# Fitting a nanobody to a bacterial cupin domain

A histidine sits on a loop of the target, a bacterial cupin domain-containing protein, offering a ring that can both stack and form hydrogen bonds. Small nonpolar residues flank it, with aromatic strands and an acidic side chain nearby. The binder addressing this site is a nanobody.

Target sequence: MSTMTAKIEEIRRRWAAQGFSCELWVDPPGARWENFVHATDELVHVLEGEMEFEVEGVCHRLGPGDEILIPAGAVHSARNVGPTTARWLYGYKRS

Starting nanobody: QVQLQESGGGLVQAGGSLRLSCAASGSTSSIVVMGWYRQAPGKQRELVAHSATNGRTLYADSVKGRFTISRDNAKNTVYLQMNSLKPEDTAVYYCNAKLDSSYHYGEQYWGQGTQVTVSS

Here is the predicted structure of the unmutated complex.
């Protein structure tokens, strides 16, 4: 099992204990996901690369190991702002 | 498909008030946020206010204390009460609805816009 796989599984277990799903997303340089919103809370954790998450107009620059909670109903955008591929986890609060 | 029907724009003197309405119809069950953006000539479109179904609201700094957004979730309708209007508020006001962005998929809809003109 790779070090990355082990790290993902550790985070997945921690998020599941808090009632969150956990999925991996991979973005090439320049990828953008603008003006998203969810009815539930969302957790985000960056594994590799540099991401910018704009939440209700406030920008958060996240690198490897950084994690944020995006509140339900908060409009947000996600952007790979680094020169390399970004890998990050997202999870939604289960009902 | 979501359709947005706007009303309430017009010409008003500075210091006056207007109330905008926007009713959503069609496949509305996934709407999470509704709100208002505006665009003045030669400027970029900017957020004015939005309201989520859970009661979360956000206002642009330029309108705080003067504008109030409210929402009737049963009617899928959002209202913008605009008080103490200034010439700087002159713009086309657009209703916007954002659907639940399940996983990696986001969807939003725009109204046709309604002109608000505030004369000095």

Nothing here comes from a binding measurement: every structure and outcome is a prediction. Numbering runs sequentially along each chain, without an antibody scheme.

At the start, the binder's CDR3 lies along the target's F36, V37 and that histidine, H38. CDR1 meets the target's V37, A39 and V75, while CDR2 covers its E56 and P71 to V75. Each round makes two mutations in the working design, the best nanobody so far, and is judged against it.

## Round 1: N to W at position 54, R to V at position 56

Does this variant represent an improvement in predicted binding? No, a large regression, with no reliable placement on the target. The binder's N54 hydrogen-bonds to the backbone of target A72. Its R56 forms a salt bridge with target E56 and lies across P71, G73 and A74. Tryptophan is much bulkier than asparagine, and valine has neither arginine's charge nor its reach, so either could be responsible.

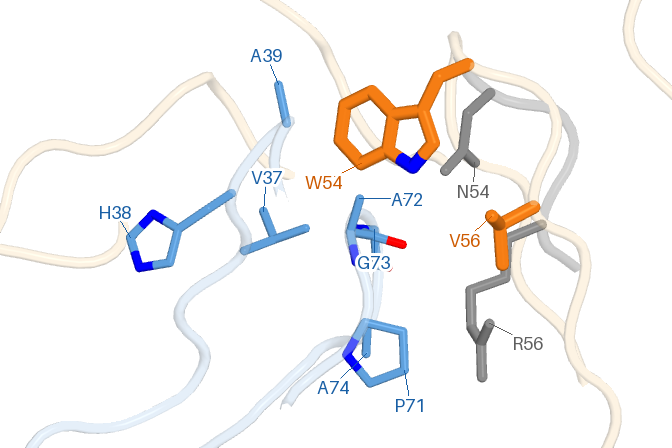
N to W at position 54 and R to V at position 56 near target P71 to A74, with old side chains gray, new ones orange and target residues blue. The close-ups each come from a single predicted structure, whose polar contacts are dashed; the text goes by what most predictions agree on, which may be fewer bonds.

## Round 2: V to T at position 32, G to D at position 106

Would ordering this pair give me a better binder? No, a far worse one is predicted, and its pose is uncertain. The binder's V32 rests against target V37 and A39, while its G106 grazes target F36. Both mutations bring polar groups to nonpolar neighbours, a plausible cost.

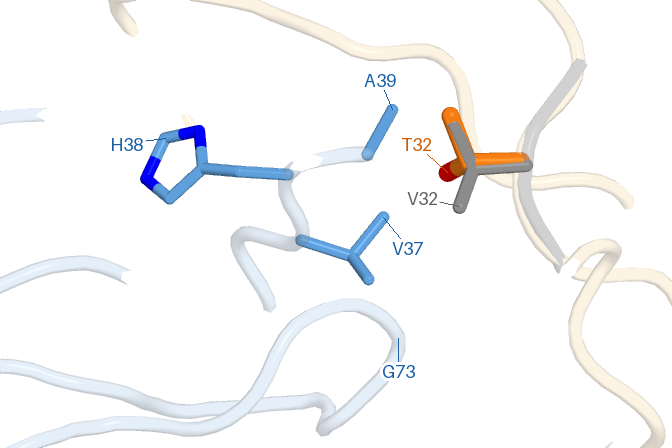
V to T at position 32 near target V37, H38 and A39, with the variant overlaid on the earlier pose.

## Round 3: R to V at position 56, Y to F at position 103

Is this variant a weaker or stronger partner for the target? Much weaker, the prediction suggests, and it cannot be placed with confidence. The binder's Y103, which contacts target Y92, gives up only a hydroxyl. Losing R56 and its salt bridge to target E56 is the likelier cause, since round 1 shares that mutation, though it is never tested alone.

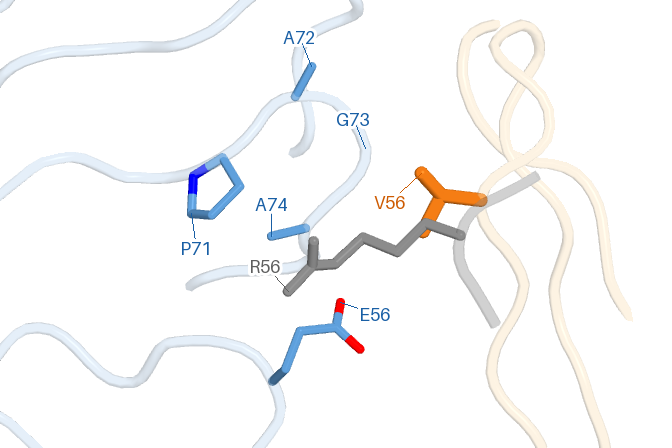
R to V at position 56 beside target E56 and P71 to A74.

## Round 4: L to V at position 99, S to R at position 101

Does this pair improve predicted binding? No, it is a regression. The binder's S101 sits against target F36 and hydrogen-bonds with the V37 backbone and with H38. Arginine keeps only a glancing touch on H38, perhaps being too large to lie so close. Binder position 99 skims target V37 either way, and a new bond from binder D100 to the target's A39 backbone does not compensate.

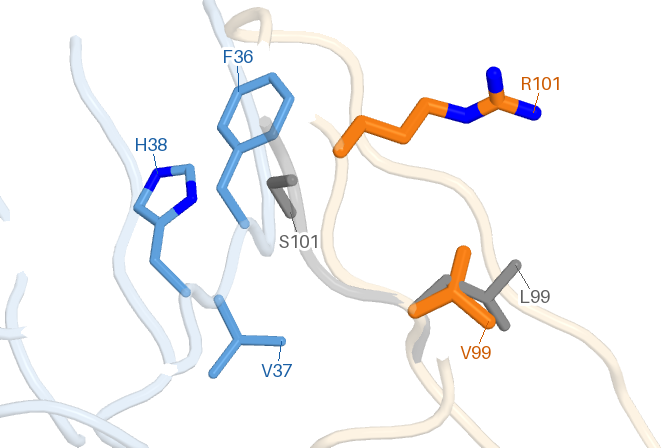
S to R at position 101 and L to V at position 99 near target F36, V37 and H38.

## Round 5: L to D at position 99, H to G at position 104

Would ordering this variant get me a better binder? No, an equivalent one is predicted. Binder position 99 still only skims target V37, and glycine gives up H104's faint contact with target W33 and F36. The binder's D100 and S102 gain hydrogen bonds to the target's A39 backbone and H38, respectively, without net benefit. Both mutated positions seem peripheral here, and the starting nanobody remains the working design.

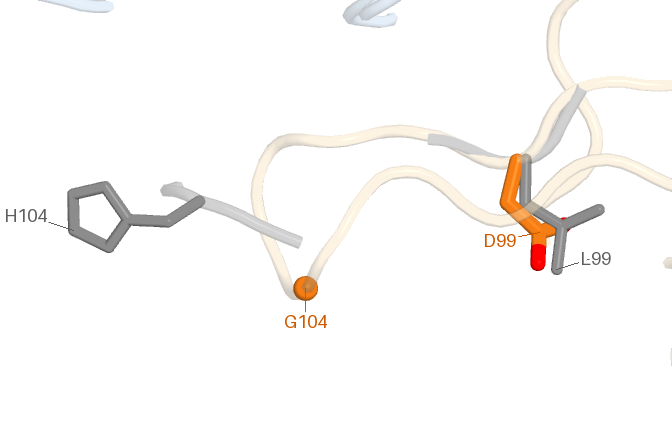
H to G at position 104 and L to D at position 99, with the old binder overlaid on the new pose and no target residue close enough to draw.

## Round 6: H to K at position 50, D to G at position 100

Is this a weaker or stronger partner? Far weaker in the model, with no dependable pose. The binder's H50 leans on target V75, and its D100 on target H38. Lysine swaps a ring for a flexible charged chain, while glycine removes a side chain and may loosen CDR3. Their effects cannot be separated.

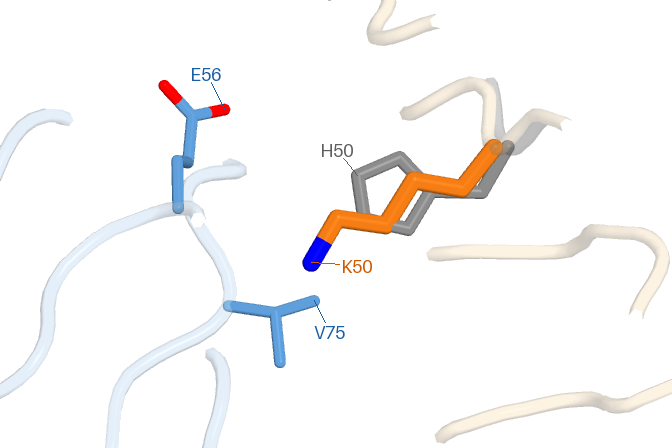
H to K at position 50 near target E56 and V75, with the variant overlaid on the earlier pose.

## Round 7: L to I at position 99, D to Y at position 100

Is this variant an improvement in computed binding? No, a large regression that leaves the pose unresolved. Isoleucine is a mild change at a binder position that hardly reaches target V37. Suspicion falls on tyrosine, which replaces a small acid with a bulky ring beside target H38.

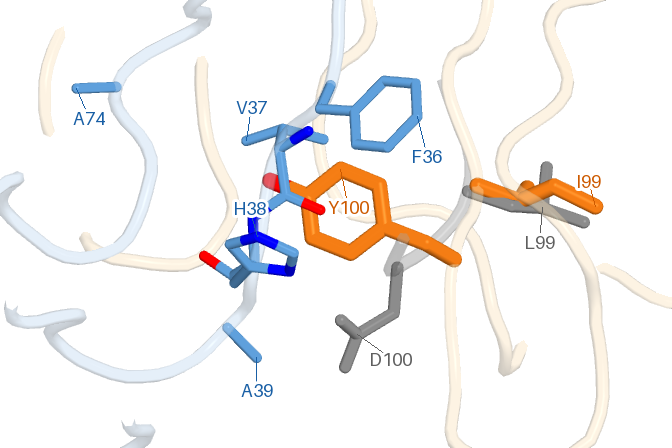
D to Y at position 100 and L to I at position 99 near target F36 to A39, with the variant overlaid on the earlier pose.

## Round 8: D to T at position 100, H to Y at position 104

Would I get a better binder by ordering this one? No, it is expected to be far worse, and no trustworthy pose emerges. The binder's H104 only brushes target W33 and F36, though a larger ring might crowd them. The loss of the binder's acid next to target H38, shared with rounds 6 and 7, looks more telling.

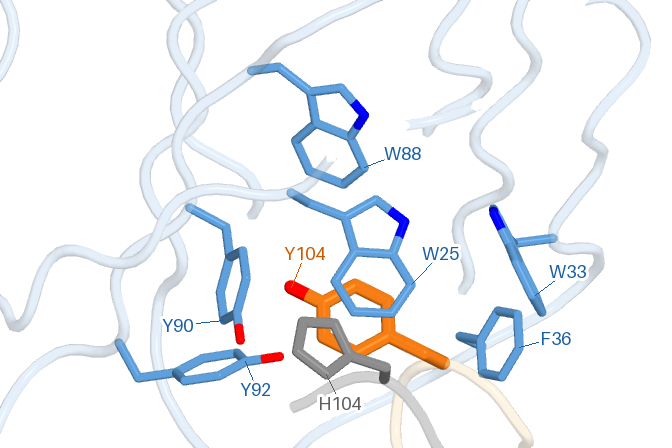
H to Y at position 104 among target W25, W33, F36, Y90 and Y92.

## Round 9: V to A at position 32, Q to E at position 108

Is this variant weaker or stronger against the target? Weaker, by prediction. The binder's A32 still meets target V37 but no longer reaches A39, and its E108 loses glutamine's slight contact with target N35. Binder D100 gains contact with target A39, including a backbone hydrogen bond, yet alanine may leave this nonpolar patch underfilled.

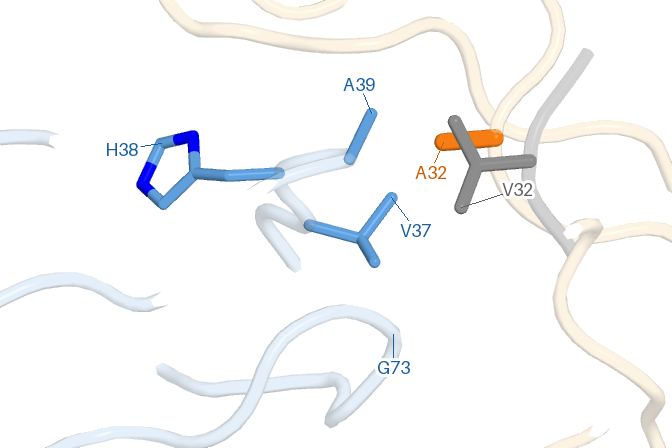
V to A at position 32 beside target V37, H38 and A39.

## Round 10: A to V at position 52, N to V at position 54

Do these mutations improve modelled binding? No, they bring a large regression and no credible pose. The binder's A52 sits against target G73, where a branched side chain may not fit. Valine at binder position 54 also cannot make asparagine's side-chain hydrogen bond to the target's A72 backbone.

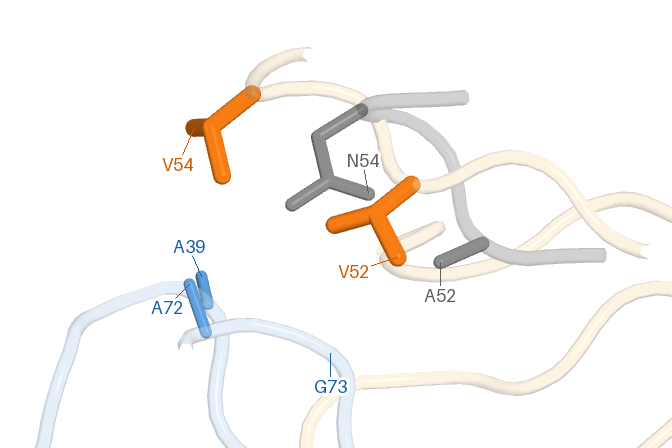
A to V at position 52 and N to V at position 54 near target A39, A72 and G73.

## Round 11: D to E at position 100, G to N at position 106

Would ordering this pair give me a better binder? Yes, a better one is predicted. The binder's E100 keeps the charge and the contact with target H38, and adds hydrogen bonds to H38 and the A39 backbone, probably through its longer reach. Binder N106 settles against target F36 and bonds to the E34 and N35 backbone. Binder Y103 also meets target W25. Either mutation may contribute, and both enter the working design.

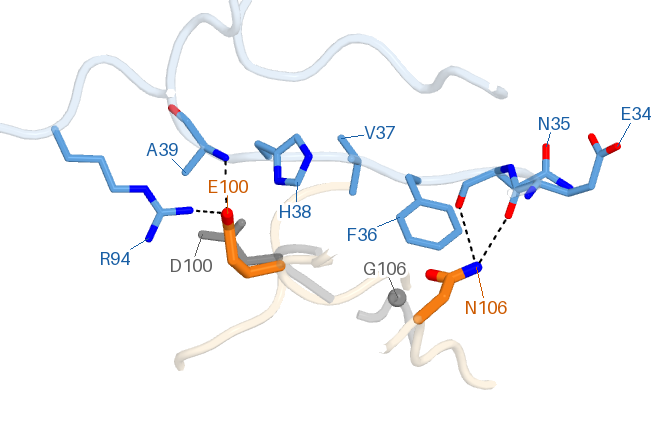
D to E at position 100 and G to N at position 106 along target E34 to A39.

## Round 12: H to Y at position 50, L to M at position 99

Is this a weaker or stronger partner? Stronger, the model suggests. Where histidine meets only target V75, the binder's Y50 lies against both V75 and E56, hydrogen-bonding to E56 and the V75 backbone. A longer ring with a hydroxyl suits this mix of nonpolar and polar surface. Binder M99 still just skims target V37, so tyrosine is the likelier contributor. Both are kept.

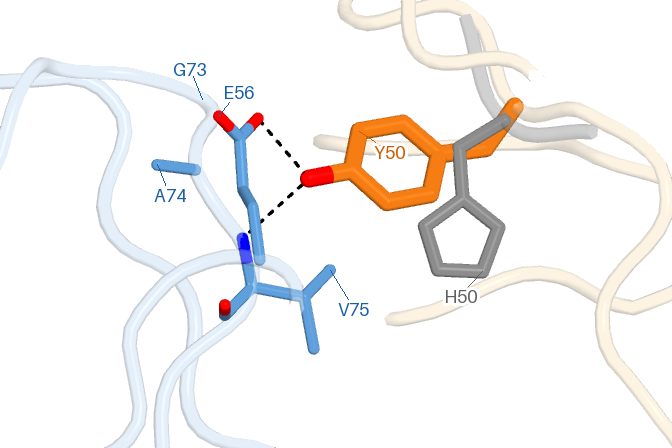
H to Y at position 50 beside target E56 and V75.

## Round 13: Y to P at position 103, N to A at position 106

Does this variant represent an improvement in predicted binding? Yes, an improvement. In the current working design, Y103 only grazes target W33 and F36. Proline instead nestles against target W25 and Y90, and may stiffen CDR3. Binder A106 keeps the contact with target F36 but drops asparagine's hydrogen bonds, which therefore seem dispensable here. The binder's K98 gains contact with target N35. Both mutations carry forward.

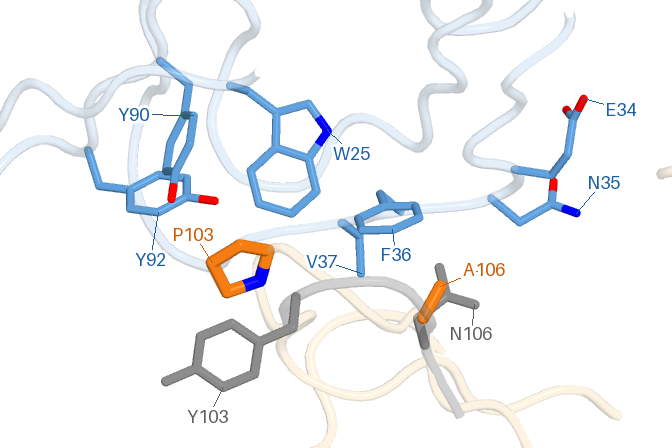
Y to P at position 103 and N to A at position 106 near target W25, F36 and Y90.

## Round 14: E to Y at position 100, S to R at position 102

Would ordering this variant get me something better? No, a far worse binder is predicted. The binder's Y100 touches target H38 and A39 but makes none of glutamate's hydrogen bonds, and binder V32 loses target A39. Binder position 102 stays at the fringe of target F36. As in round 7, replacing the acid looks costly.

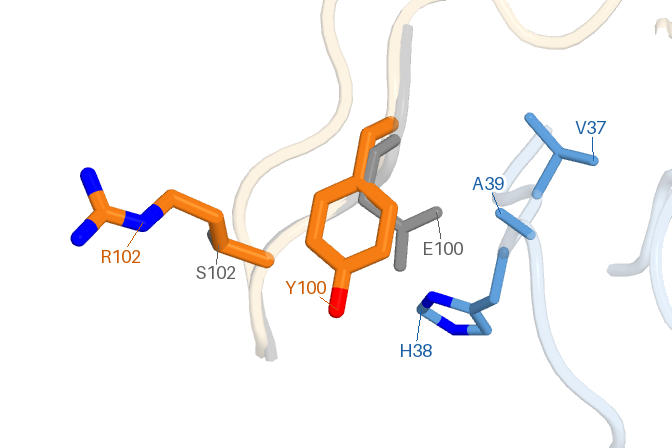
E to Y at position 100 and S to R at position 102 near target V37, H38 and A39.

## Round 15: A to G at position 52, S to G at position 102

Is this variant a weaker or stronger partner? Weaker, it appears from the prediction. Without its methyl group, binder position 52 no longer holds against target G73, and binder V33 loses target V75. Binder position 102 remains marginal to target F36. The glycines may also make both loops floppier.

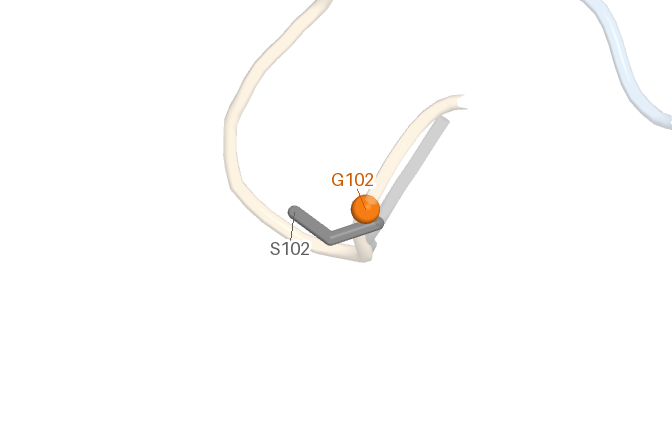
S to G at position 102, with no target residue close enough to draw.

## Round 16: Y to R at position 50, H to Y at position 104

Does this pair improve computed binding? No, it is a regression. The binder's R50 forms a salt bridge with target E56 and still touches V75, but tyrosine's bond to the V75 backbone disappears, as does binder K98's contact with target N35. Binder position 104, which by now lies against target W25, does so with either ring. Charge seems a poor substitute for tyrosine's fit.

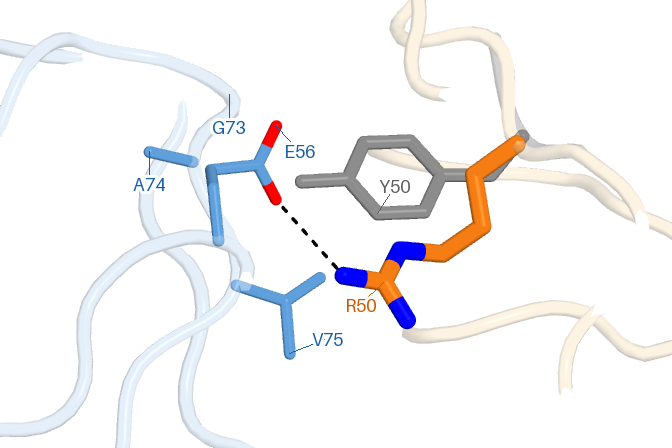
Y to R at position 50 beside target E56 and V75.

## Round 17: V to I at position 32, H to F at position 104

Would ordering this one give me a better binder? No, it is predicted to be equivalent. The binder's I32 covers target V37 and A39 as valine does, and its F104 meets target W25 as histidine does. Similar shapes preserve the same contacts, and neither mutation is kept.

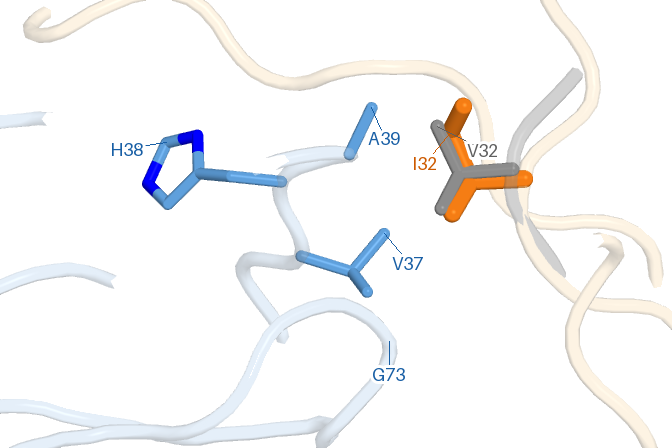
V to I at position 32 beside target V37, H38 and A39.

## Which design comes out best?

The round 13 design does, with far better predicted binding than the start and a confidently modelled interface. It carries Y50, M99, E100, P103 and A106.

Final nanobody: QVQLQESGGGLVQAGGSLRLSCAASGSTSSIVVMGWYRQAPGKQRELVAYSATNGRTLYADSVKGRFTISRDNAKNTVYLQMNSLKPEDTAVYYCNAKMESSPHYAEQYWGQGTQVTVSS

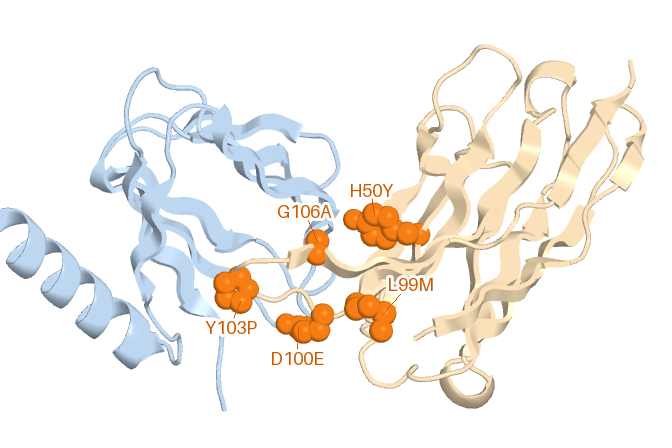
The final complex, with the target pale blue, the binder pale orange and side chains that differ from the start as orange spheres.

## What does this target want from a binder?

Because mutations come in pairs, each preference is an inference. Along the target's F36 to A39, the predictions favor an acid at binder position 100, especially glutamate, and a small serine at 101 that hydrogen-bonds to the backbone. Valine or isoleucine at binder position 32 covers target V37 and A39.

Around the target's E56 and P71 to V75, they favor a binder with tyrosine at 50, alanine at 52, asparagine at 54 and arginine at 56, supported by V33, L58 and K98. On the aromatic strands, they favor binder P103 against target W25 and Y90, and binder A106 against target F36. Binder positions 99 and 104 appear more forgiving.

The predictions argue against removing the acid at binder position 100 or the arginine at 56, placing a positive charge at 50 or 101, resizing 52, putting a nonpolar residue at 54, and making 32 smaller or polar.